Scientist: The target is FabG, a 3-oxoacyl-[acyl-carrier-protein] reductase from Betaproteobacteria: MVFCAADYRPQTCLDLYAEETRRLLDTNLLGVYHGLEVVLPTLARQGRGGVALVASVAGYAGLPGAVVYGPGKAALINLAEILYTELRPRGVAVYLINPGFVATPLTAKNHFAMPALLTPRQAARHIMRGLERGAFEIHFPLRFTVWLKLLRLLPYRLRLPLLARLARP

The starting design is an 87-residue minibinder: HGSRLRARVEIRTPAGTFRGTFTGEARDVRRRAREFVIDTFADVIDDVARARARGEPKDAVVHIFIDFENLDDGSREEIEIVIFIIY

Predicted structure:
């Protein structure tokens, strides 16, 4: 049921701890680089195949409560763009997958509204349809992800107050 | 009418390697291969989500290979995708 939302509690800027921050970034970001190091030489040499990175809608904009998670996912979004520009000329497809929030046993108990909950099978179907279509970005559910993407078009003087409202009780 | 295909699917996941072979009418073979991938991938997503819920977060790299062989003319189509799932 979960592919982007962690089963941990929201983390604010006052909850920063160096060891935990390092561990999360090692898992969420550096692990991707290690995997890419292994697979990309073969794909580039073949001149075919594809690679997909699963990031999150949390990387679209500065969402309250995601002080480490959000920046890590934003880095993955940027990395996918870089991979696209460098690998597509070599015949390797690149995909970016940005799922919304998903319910887990822990998130079902959370105190926040969780829009657009998806089962693992629903998420798999969305991803496979996107891969078959050949789109660079696969994001779902659209009703939620589109609103966050529209916020990215706003200047900061409008965008930041709206983002701040997402944290209000 | 439809050409006859054989699809060989291999999916490498942290839980192991899953293989399926499908033979028959092209449209039916493509549908069954697609459903096999979706079922296996959904299981990976579910496993990663459950591990996270237990406080044991893990990454998953899923490597998907599909080889379609046209049994009428011997032509082949090969699909390879590597998917990085990070929590």
């Amino acid at each position: 049921m979960v592919f982007c939302a962690a089963d941990y509690r929201p983390q604010t800027c006052l909850d920063l701890y160096a060891e935990e921050t390092r561990r999360l970034l090692d898992t969420n970001l550096l692990g991707v680089y290690h995997g890419l190091e292994v697979v990309l030489p073969t794909l580039a040499r073949q001149g075919r195949g594809g690679v997909a990175l699963v990031a999150s809608v949390a990387g679209y904009a500065g969402l309250p409560g995601a002080v480490v998670y959000g920046p890590g996912k934003a880095a993955l979004i940027n990395l996918a763009e870089i991979l696209y520009t460098e690998l597509r000329p070599r015949g390797v497809a690149v995909y970016l997958i940005n799922p919304g929030f998903v319910a887990t046993p822990l998130t079902a108990k959370n105190h926040f509204a969780m829009p657009a909950l998806l089962t693992p099978r629903q998420a798999a179907r969305h991803i496979m349809r996107g891969l078959e279509r050949g789109a660079f970005e696969i994001h779902f559910p659209l009703r939620f992800t589109v609103w966050l993407k529209l916020l990215r078009l706003l200047p900061y003087r409008l965008r930041l107050p709206l983002l701040a409202r997402l944290a209000r009780p | 009418h439809g050409s006859r295909l054989r699809a060989r699917v291999e999916i490498r996941t942290p839980a192991g390697t899953f293989r399926g072979t499908f033979t028959g009418e092209a449209r039916d073979v493509r549908r069954r291969a697609r459903e096999f991938v979706i079922d296996t991938f959904a299981d990976v997503i579910d496993d990663v989500a459950r591990a996270r819920a237990r406080g044991e977060p893990k990454d998953a790299v899923v490597h998907i290979f599909i080889d379609f062989e046209n049994l009428d003319d011997g032509s082949r189509e090969e699909i390879e995708i590597v998917i990085f799932i990070i929590y």

Where do they meet?

Colleague: Nothing here is measured; all the structures and outcomes are computational predictions. The binder's first helix lies against the target helix running from P120 to E132. Binder V37, I38, F41 and I45 make nonpolar contacts there, while E35 and D39 form salt bridges with target R121. The binder's fourth strand pairs with a target strand through backbone hydrogen bonds to G50, A52 and V54, and its tail reaches target F3, N28 and K73.

Scientist: Take that design as the baseline, to be replaced whenever a candidate beats it. Binder F41 rests against target A124 and I127. What does F41Y do?

Colleague: It is expected to hurt badly, so F41 stays. Tyrosine touches the same target residues, but it brings a hydroxyl into a nonpolar patch. The extra length, or the cost of burying a polar group without a partner, may be the trouble.

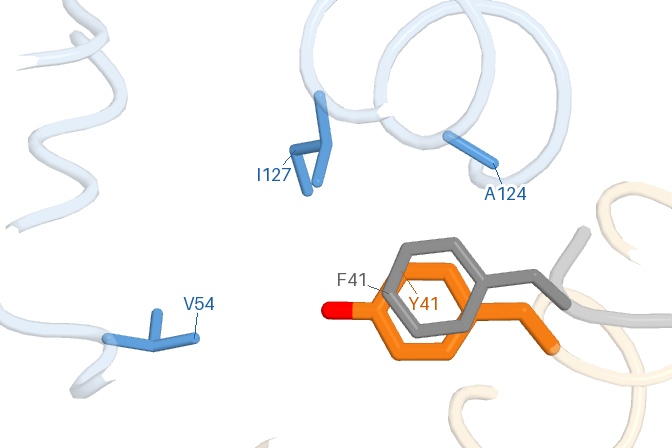
The F41Y swap, with the old side chain in gray, the new one in orange, and target V54, A124 and I127 in blue. In every panel, a dashed line is a polar contact in that particular model; some don't hold up in repeat predictions, and the text doesn't count them.

Scientist: What about A53M+Y87L? Binder A53 only grazes target D7 and L106, while Y87 lies against target F3 and hydrogen-bonds to its backbone.

Colleague: This candidate is expected to be a stronger binder and becomes the baseline. M53 reaches target Y8, and L87 keeps the contact with F3 without the hydrogen bond. Methionine's longer reach may add useful packing, but the swaps come together, so neither can take the credit alone.

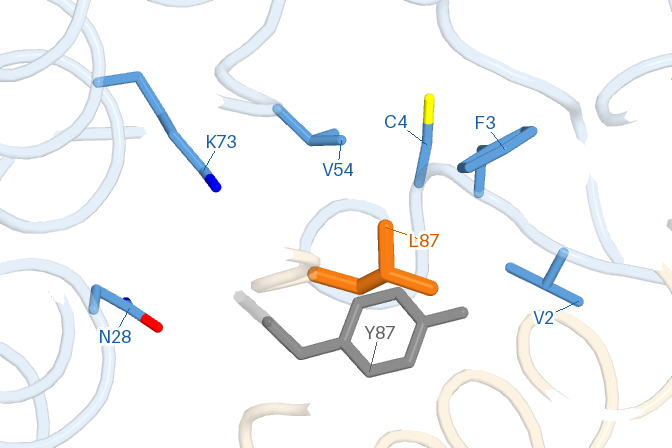
The Y87L swap near target F3, N28, V54 and K73.

Scientist: Binder I38 sits among target R121, R125 and M128. How does I38L fare?

Colleague: Predicted binding is about the same, and the baseline keeps isoleucine. Leucine holds those contacts and adds target A124, while binder A42 loses touch with target P120. The site seems to accept either branching pattern at this size.

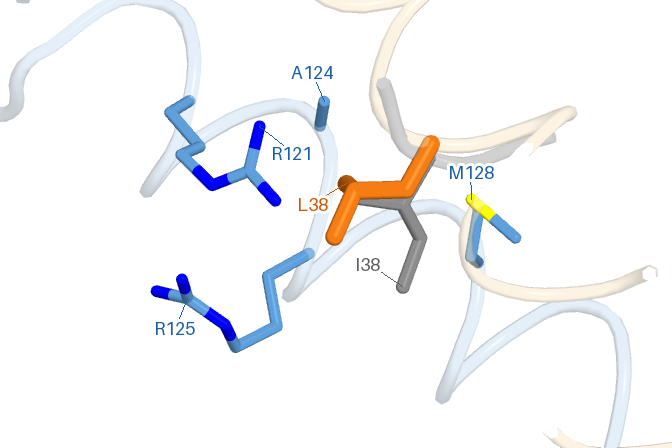
The I38L swap beside target R121, A124, R125 and M128.

Scientist: And I38M+A49G? That changes the same isoleucine, along with binder A49, which has no lasting contact with the target.

Colleague: The pair is expected to make a much weaker binder, so both are dropped. M38 touches target A124, R125 and M128 but leaves R121, and G49 just brushes target M1. Glycine may destabilize the binder's helix, and flexible methionine may fit less firmly. Either could be responsible.

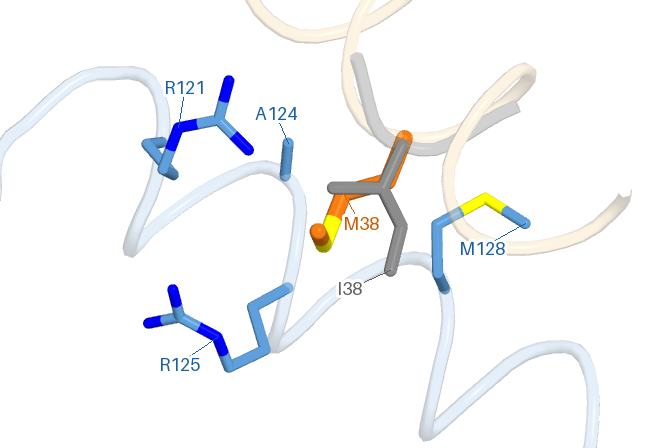
The I38M swap with target R121, A124, R125 and M128.

Scientist: On that helix, binder V37 contacts target M128, and D46 contacts target P120. What happens with V37F+D46Y?

Colleague: It is expected to make little difference, and the baseline stands. Each ring keeps its predecessor's partner, while binder R34 picks up target M128 and binder M53 picks up target D7. There appears to be room for the rings, but little for them to gain.

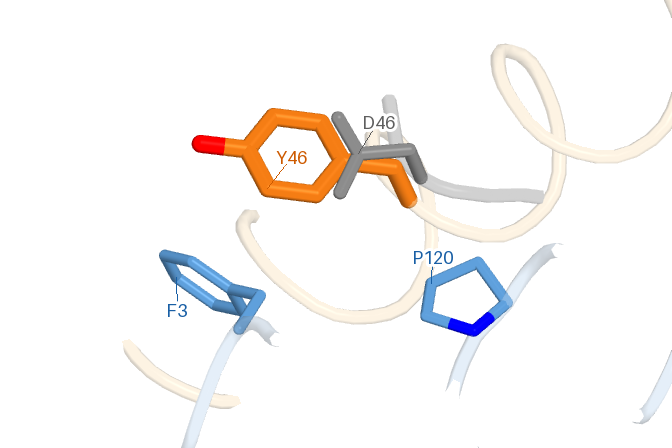
The D46Y swap near target F3 and P120.

Scientist: In the pairing strand, binder I83 lies against target A52. What about I83W?

Colleague: That is expected to hurt a great deal, so isoleucine remains. Tryptophan keeps A52 and extends to target I97, I127 and L131, and binder M53 meets target L106. The added contacts don't explain the predicted loss. Possibly such a bulky ring is hard to seat without straining the strand pairing.

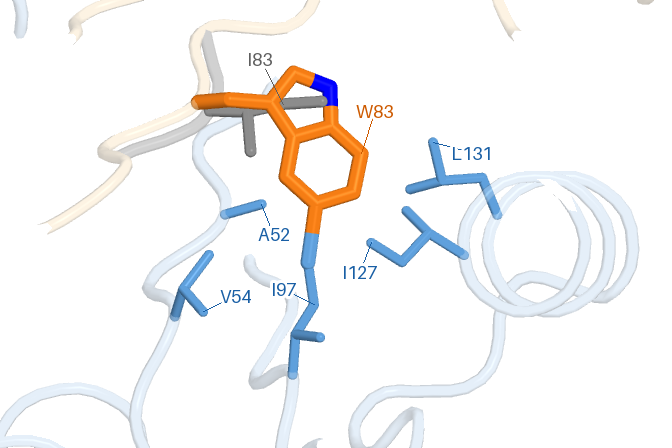
The I83W swap among target A52, V54, I97, I127 and L131.

Scientist: Binder F84 nestles among target V32, G35, L36, V39, V51 and L53, with backbone hydrogen bonds to A52 and V54. How does F84Y compare?

Colleague: It is expected to be a weaker binder and isn't kept. The strand bonds survive and tyrosine hydrogen-bonds to the backbone of target G35, but contact with V32 and V39 is lost. In so hydrophobic a pocket, the new bond probably fails to repay the cost of taking a hydroxyl out of water.

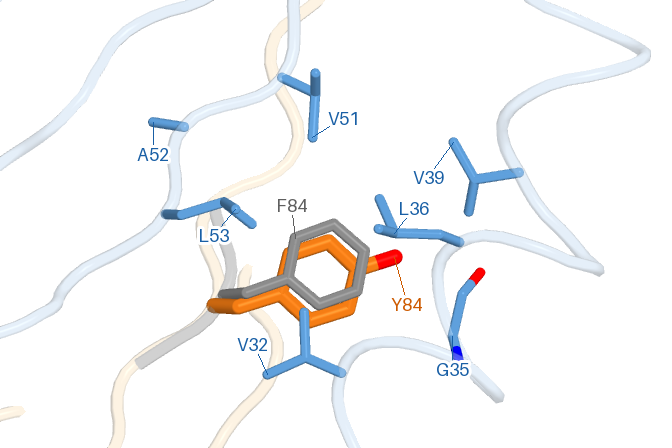
The F84Y swap surrounded by target V32, G35, L36, V39, V51 and L53.

Scientist: In the tail, binder I86 touches target N28 and V32, and its backbone hydrogen-bonds to K73. What does I86W change?

Colleague: Little in expected binding, so I86 stays. Tryptophan retains all of that and adds target T27 and G31, while binder I85 settles against target V54. The tail may be loose enough to take a large ring without benefiting from it.

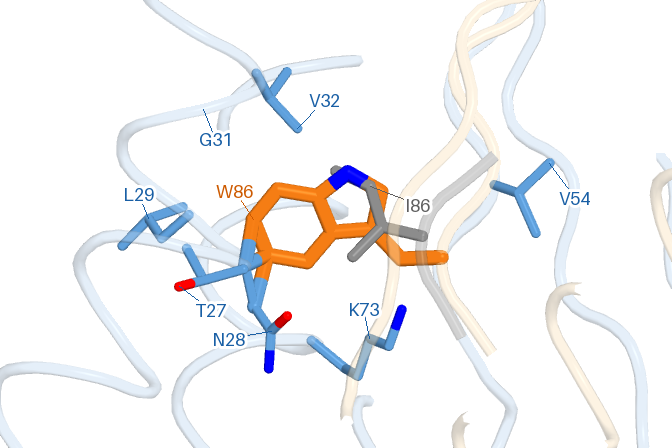
The I86W swap beside target T27, N28, G31, V32 and K73.

Scientist: Binder E80 leans on target L43, hydrogen-bonds to Q46 and pairs backbones with G50. And E80Q?

Colleague: It is expected neither to help nor to hurt, leaving the baseline as it is. Glutamine preserves the hydrogen bonds, though the L43 contact goes, as does that between binder V82 and target V39. This suggests the negative charge is dispensable here.

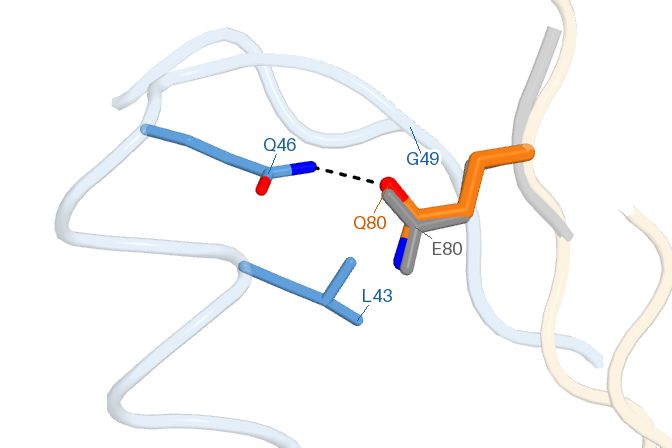
The E80Q swap with target L43, Q46 and G49.

Scientist: What about I83W+L87V? In the baseline, I83 touches target A52 and L87 touches target F3.

Colleague: This is expected to be a far weaker binder, and it is set aside. W83 now hardly meets A52, V87 leaves F3 and only skims target T27 and N28, and binder M53 gains target L106. Tryptophan at 83 is predicted to be very costly alone, so it is the likely culprit, with valine's share unclear.

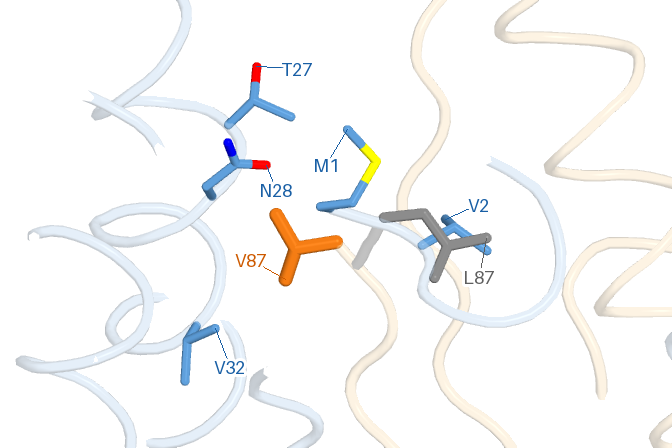
The L87V swap, with the old binder laid onto the new pose, near target M1, V2, T27, N28 and V32.

Scientist: Binder D59 sits in a loop and makes only glancing contact with target G31. What does D59L do?

Colleague: It is expected to help, and it joins A53M+Y87L in the baseline. Leucine lies against target G31 and V32. Binder I85 also gains target V54, while I86 gives up V32. A nonpolar side chain plausibly suits this glycine and valine surface better than a carboxylate, which prefers to stay in water.

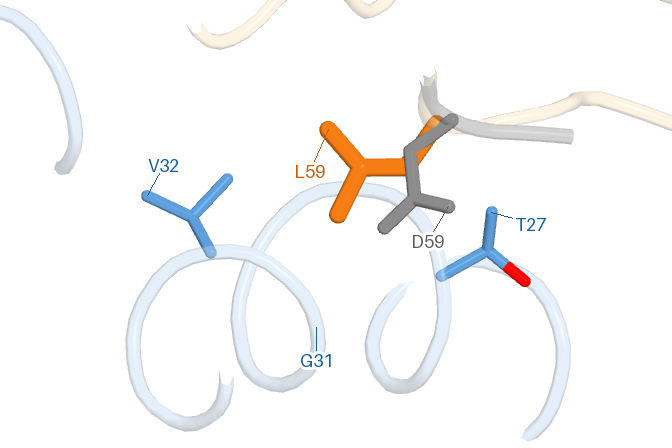
The D59L swap next to target T27, G31 and V32.

Scientist: Back on the helix, binder D39 forms a salt bridge with target R121. How does D39P fare?

Colleague: Binding is predicted to stay about level, and D39 is retained. Proline rests against R121, but the salt bridge goes, and binder E35 and I38 lose their links to that arginine too. Binder F41 and I64 gain target M128, which may compensate. Proline usually disrupts helices, so this tolerance shouldn't be generalized.

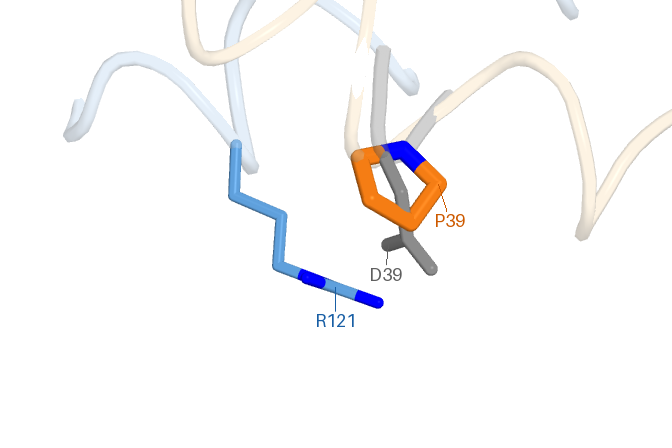
The D39P swap beside target R121.

Scientist: In this baseline, binder M53 only brushes target D7 and Y8. What about M53K?

Colleague: No real change is expected, so methionine carries on. Lysine finds no stable partner, even with the acidic D7 nearby. Position 53 seems to contribute little in this setting.

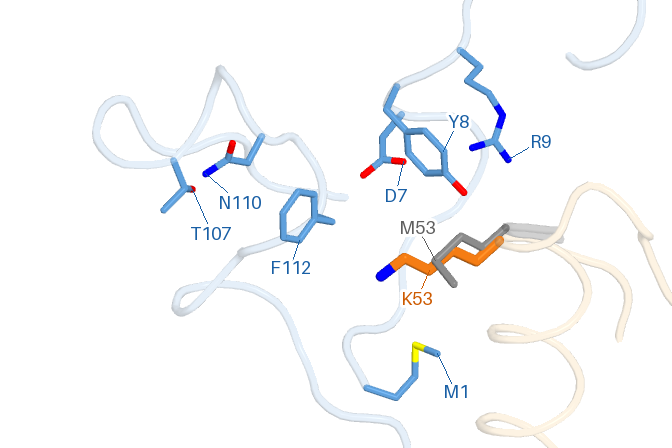
The M53K swap with target D7, Y8, R9 and surrounding residues.

Scientist: Binder R52 now lies against target Y8 and Y69, and I85 against target V54. What happens with R52Y+I85Y?

Colleague: The candidate is expected to bind about as well as the baseline, and neither swap is adopted. Y52 keeps Y8 but loses Y69, and Y85 keeps V54. Binder I86 gains target T27, while binder P57 loses target L24. It looks like an even trade of contacts.

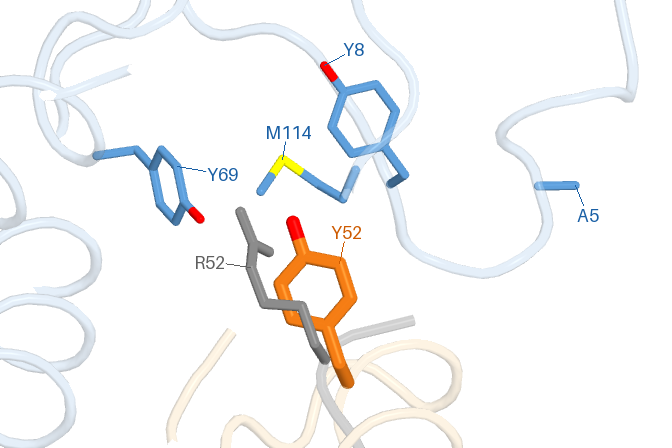
The R52Y swap among target A5, Y8, Y69 and M114.

Scientist: And V37M+K58G? Binder V37 rests on target M128, while K58, in the loop, scarcely reaches target T27.

Colleague: Together they are expected to hurt, so the baseline holds. M37 only grazes M128, though binder F41 gains that contact, and G58 skims target T27 and N28. Looser packing at 37 would fit with the tolerated phenylalanine, which keeps M128, but glycine could also make the loop too mobile.

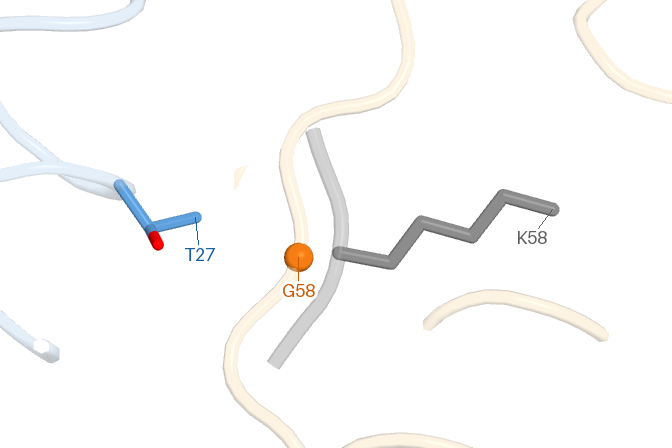
The K58G swap near target T27.

Scientist: Binder H63, in the third strand, has no persistent target contact. What does H63Q do?

Colleague: Its expected effect is negligible, and histidine stays. Glutamine doesn't engage the target either, which probably explains why.

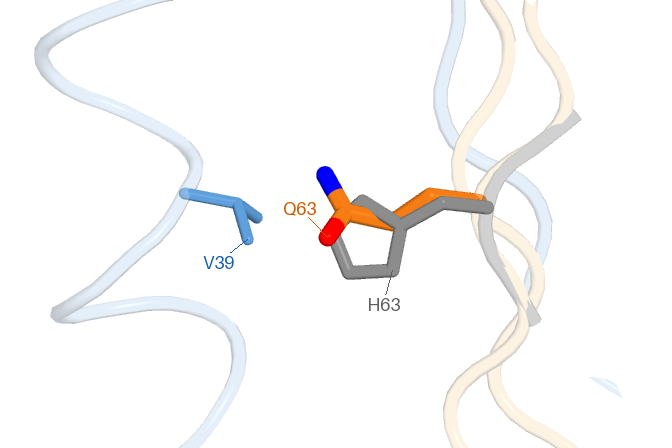
The H63Q swap with target V39.

Scientist: Binder V82 makes backbone hydrogen bonds with target G50 and A52. How about V82A?

Colleague: It is expected to be an equally good binder, more or less, so valine remains. Alanine makes the same bonds, suggesting that this position works mainly through its backbone.

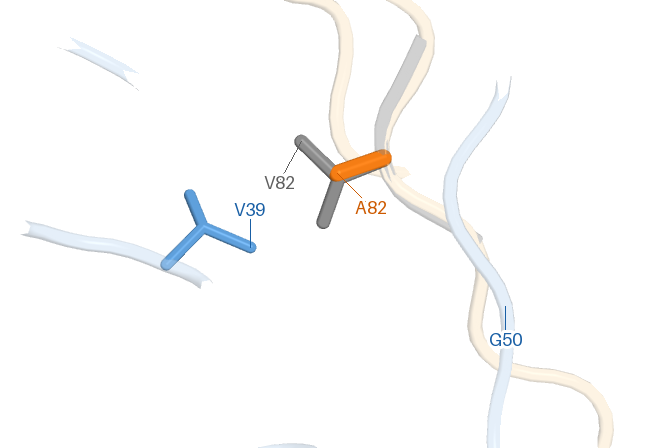
The V82A swap beside target V39 and G50.

Scientist: Binder F41 still sits against target A124 and I127. What about F41L?

Colleague: That candidate is expected to be a stronger binder and becomes the baseline. Leucine touches the same residues. Elsewhere, binder E80 gains a salt bridge with target R48, and binder R34 meets target M128, though it also nears the like charge of R125. Taken with the tyrosine result, this suggests that a compact, nonpolar side chain lets the helices fit together better.

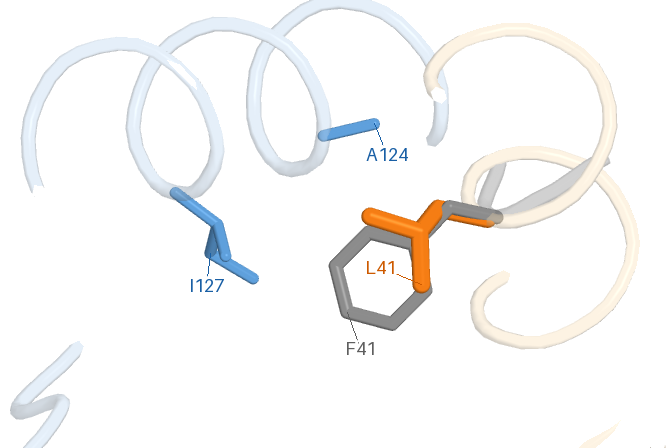
The F41L swap against target A124 and I127.

Scientist: Which design comes out best overall?

Colleague: The one carrying F41L+A53M+D59L+Y87L, which is expected to be a much stronger binder than the start and has a confidently modelled interface: HGSRLRARVEIRTPAGTFRGTFTGEARDVRRRAREFVIDTLADVIDDVARARMRGEPKLAVVHIFIDFENLDDGSREEIEIVIFIIL

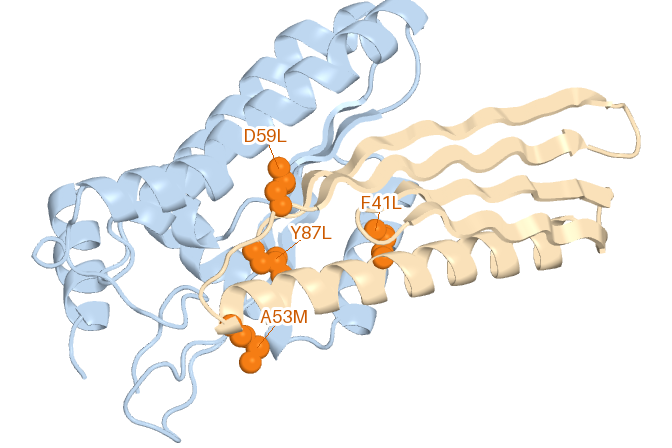
The whole final complex, with the target in pale blue, the binder in pale orange and the side chains that differ from the start as orange spheres.

Scientist: So what does this target want from a binder?

Colleague: The predictions favor a helix with a snug, nonpolar face alongside a strand that pairs with target G50, A52 and V54. On the binder's helix, they favor leucine at 41 against target A124 and I127, isoleucine or leucine at 38, and probably a residue at 37 that stays on target M128. In the strand, they prefer isoleucine to tryptophan at 83 and phenylalanine to tyrosine at 84. Leucine at loop position 59 usefully covers target G31 and V32. Binder M53 and L87 are favored as a pair, although 53 also accepts lysine.

The charges at binder 39 and 80 and the side chains at 63, 82 and 86 appear more negotiable. What the predictions discourage is a tyrosine hydroxyl at 41 or 84, great bulk at 83 and, less certainly because those swaps come in pairs, methionine at 37 or 38 and glycine at 49 or 58. Across this site, they reward a nonpolar side chain that fits more than one that simply touches more of the target.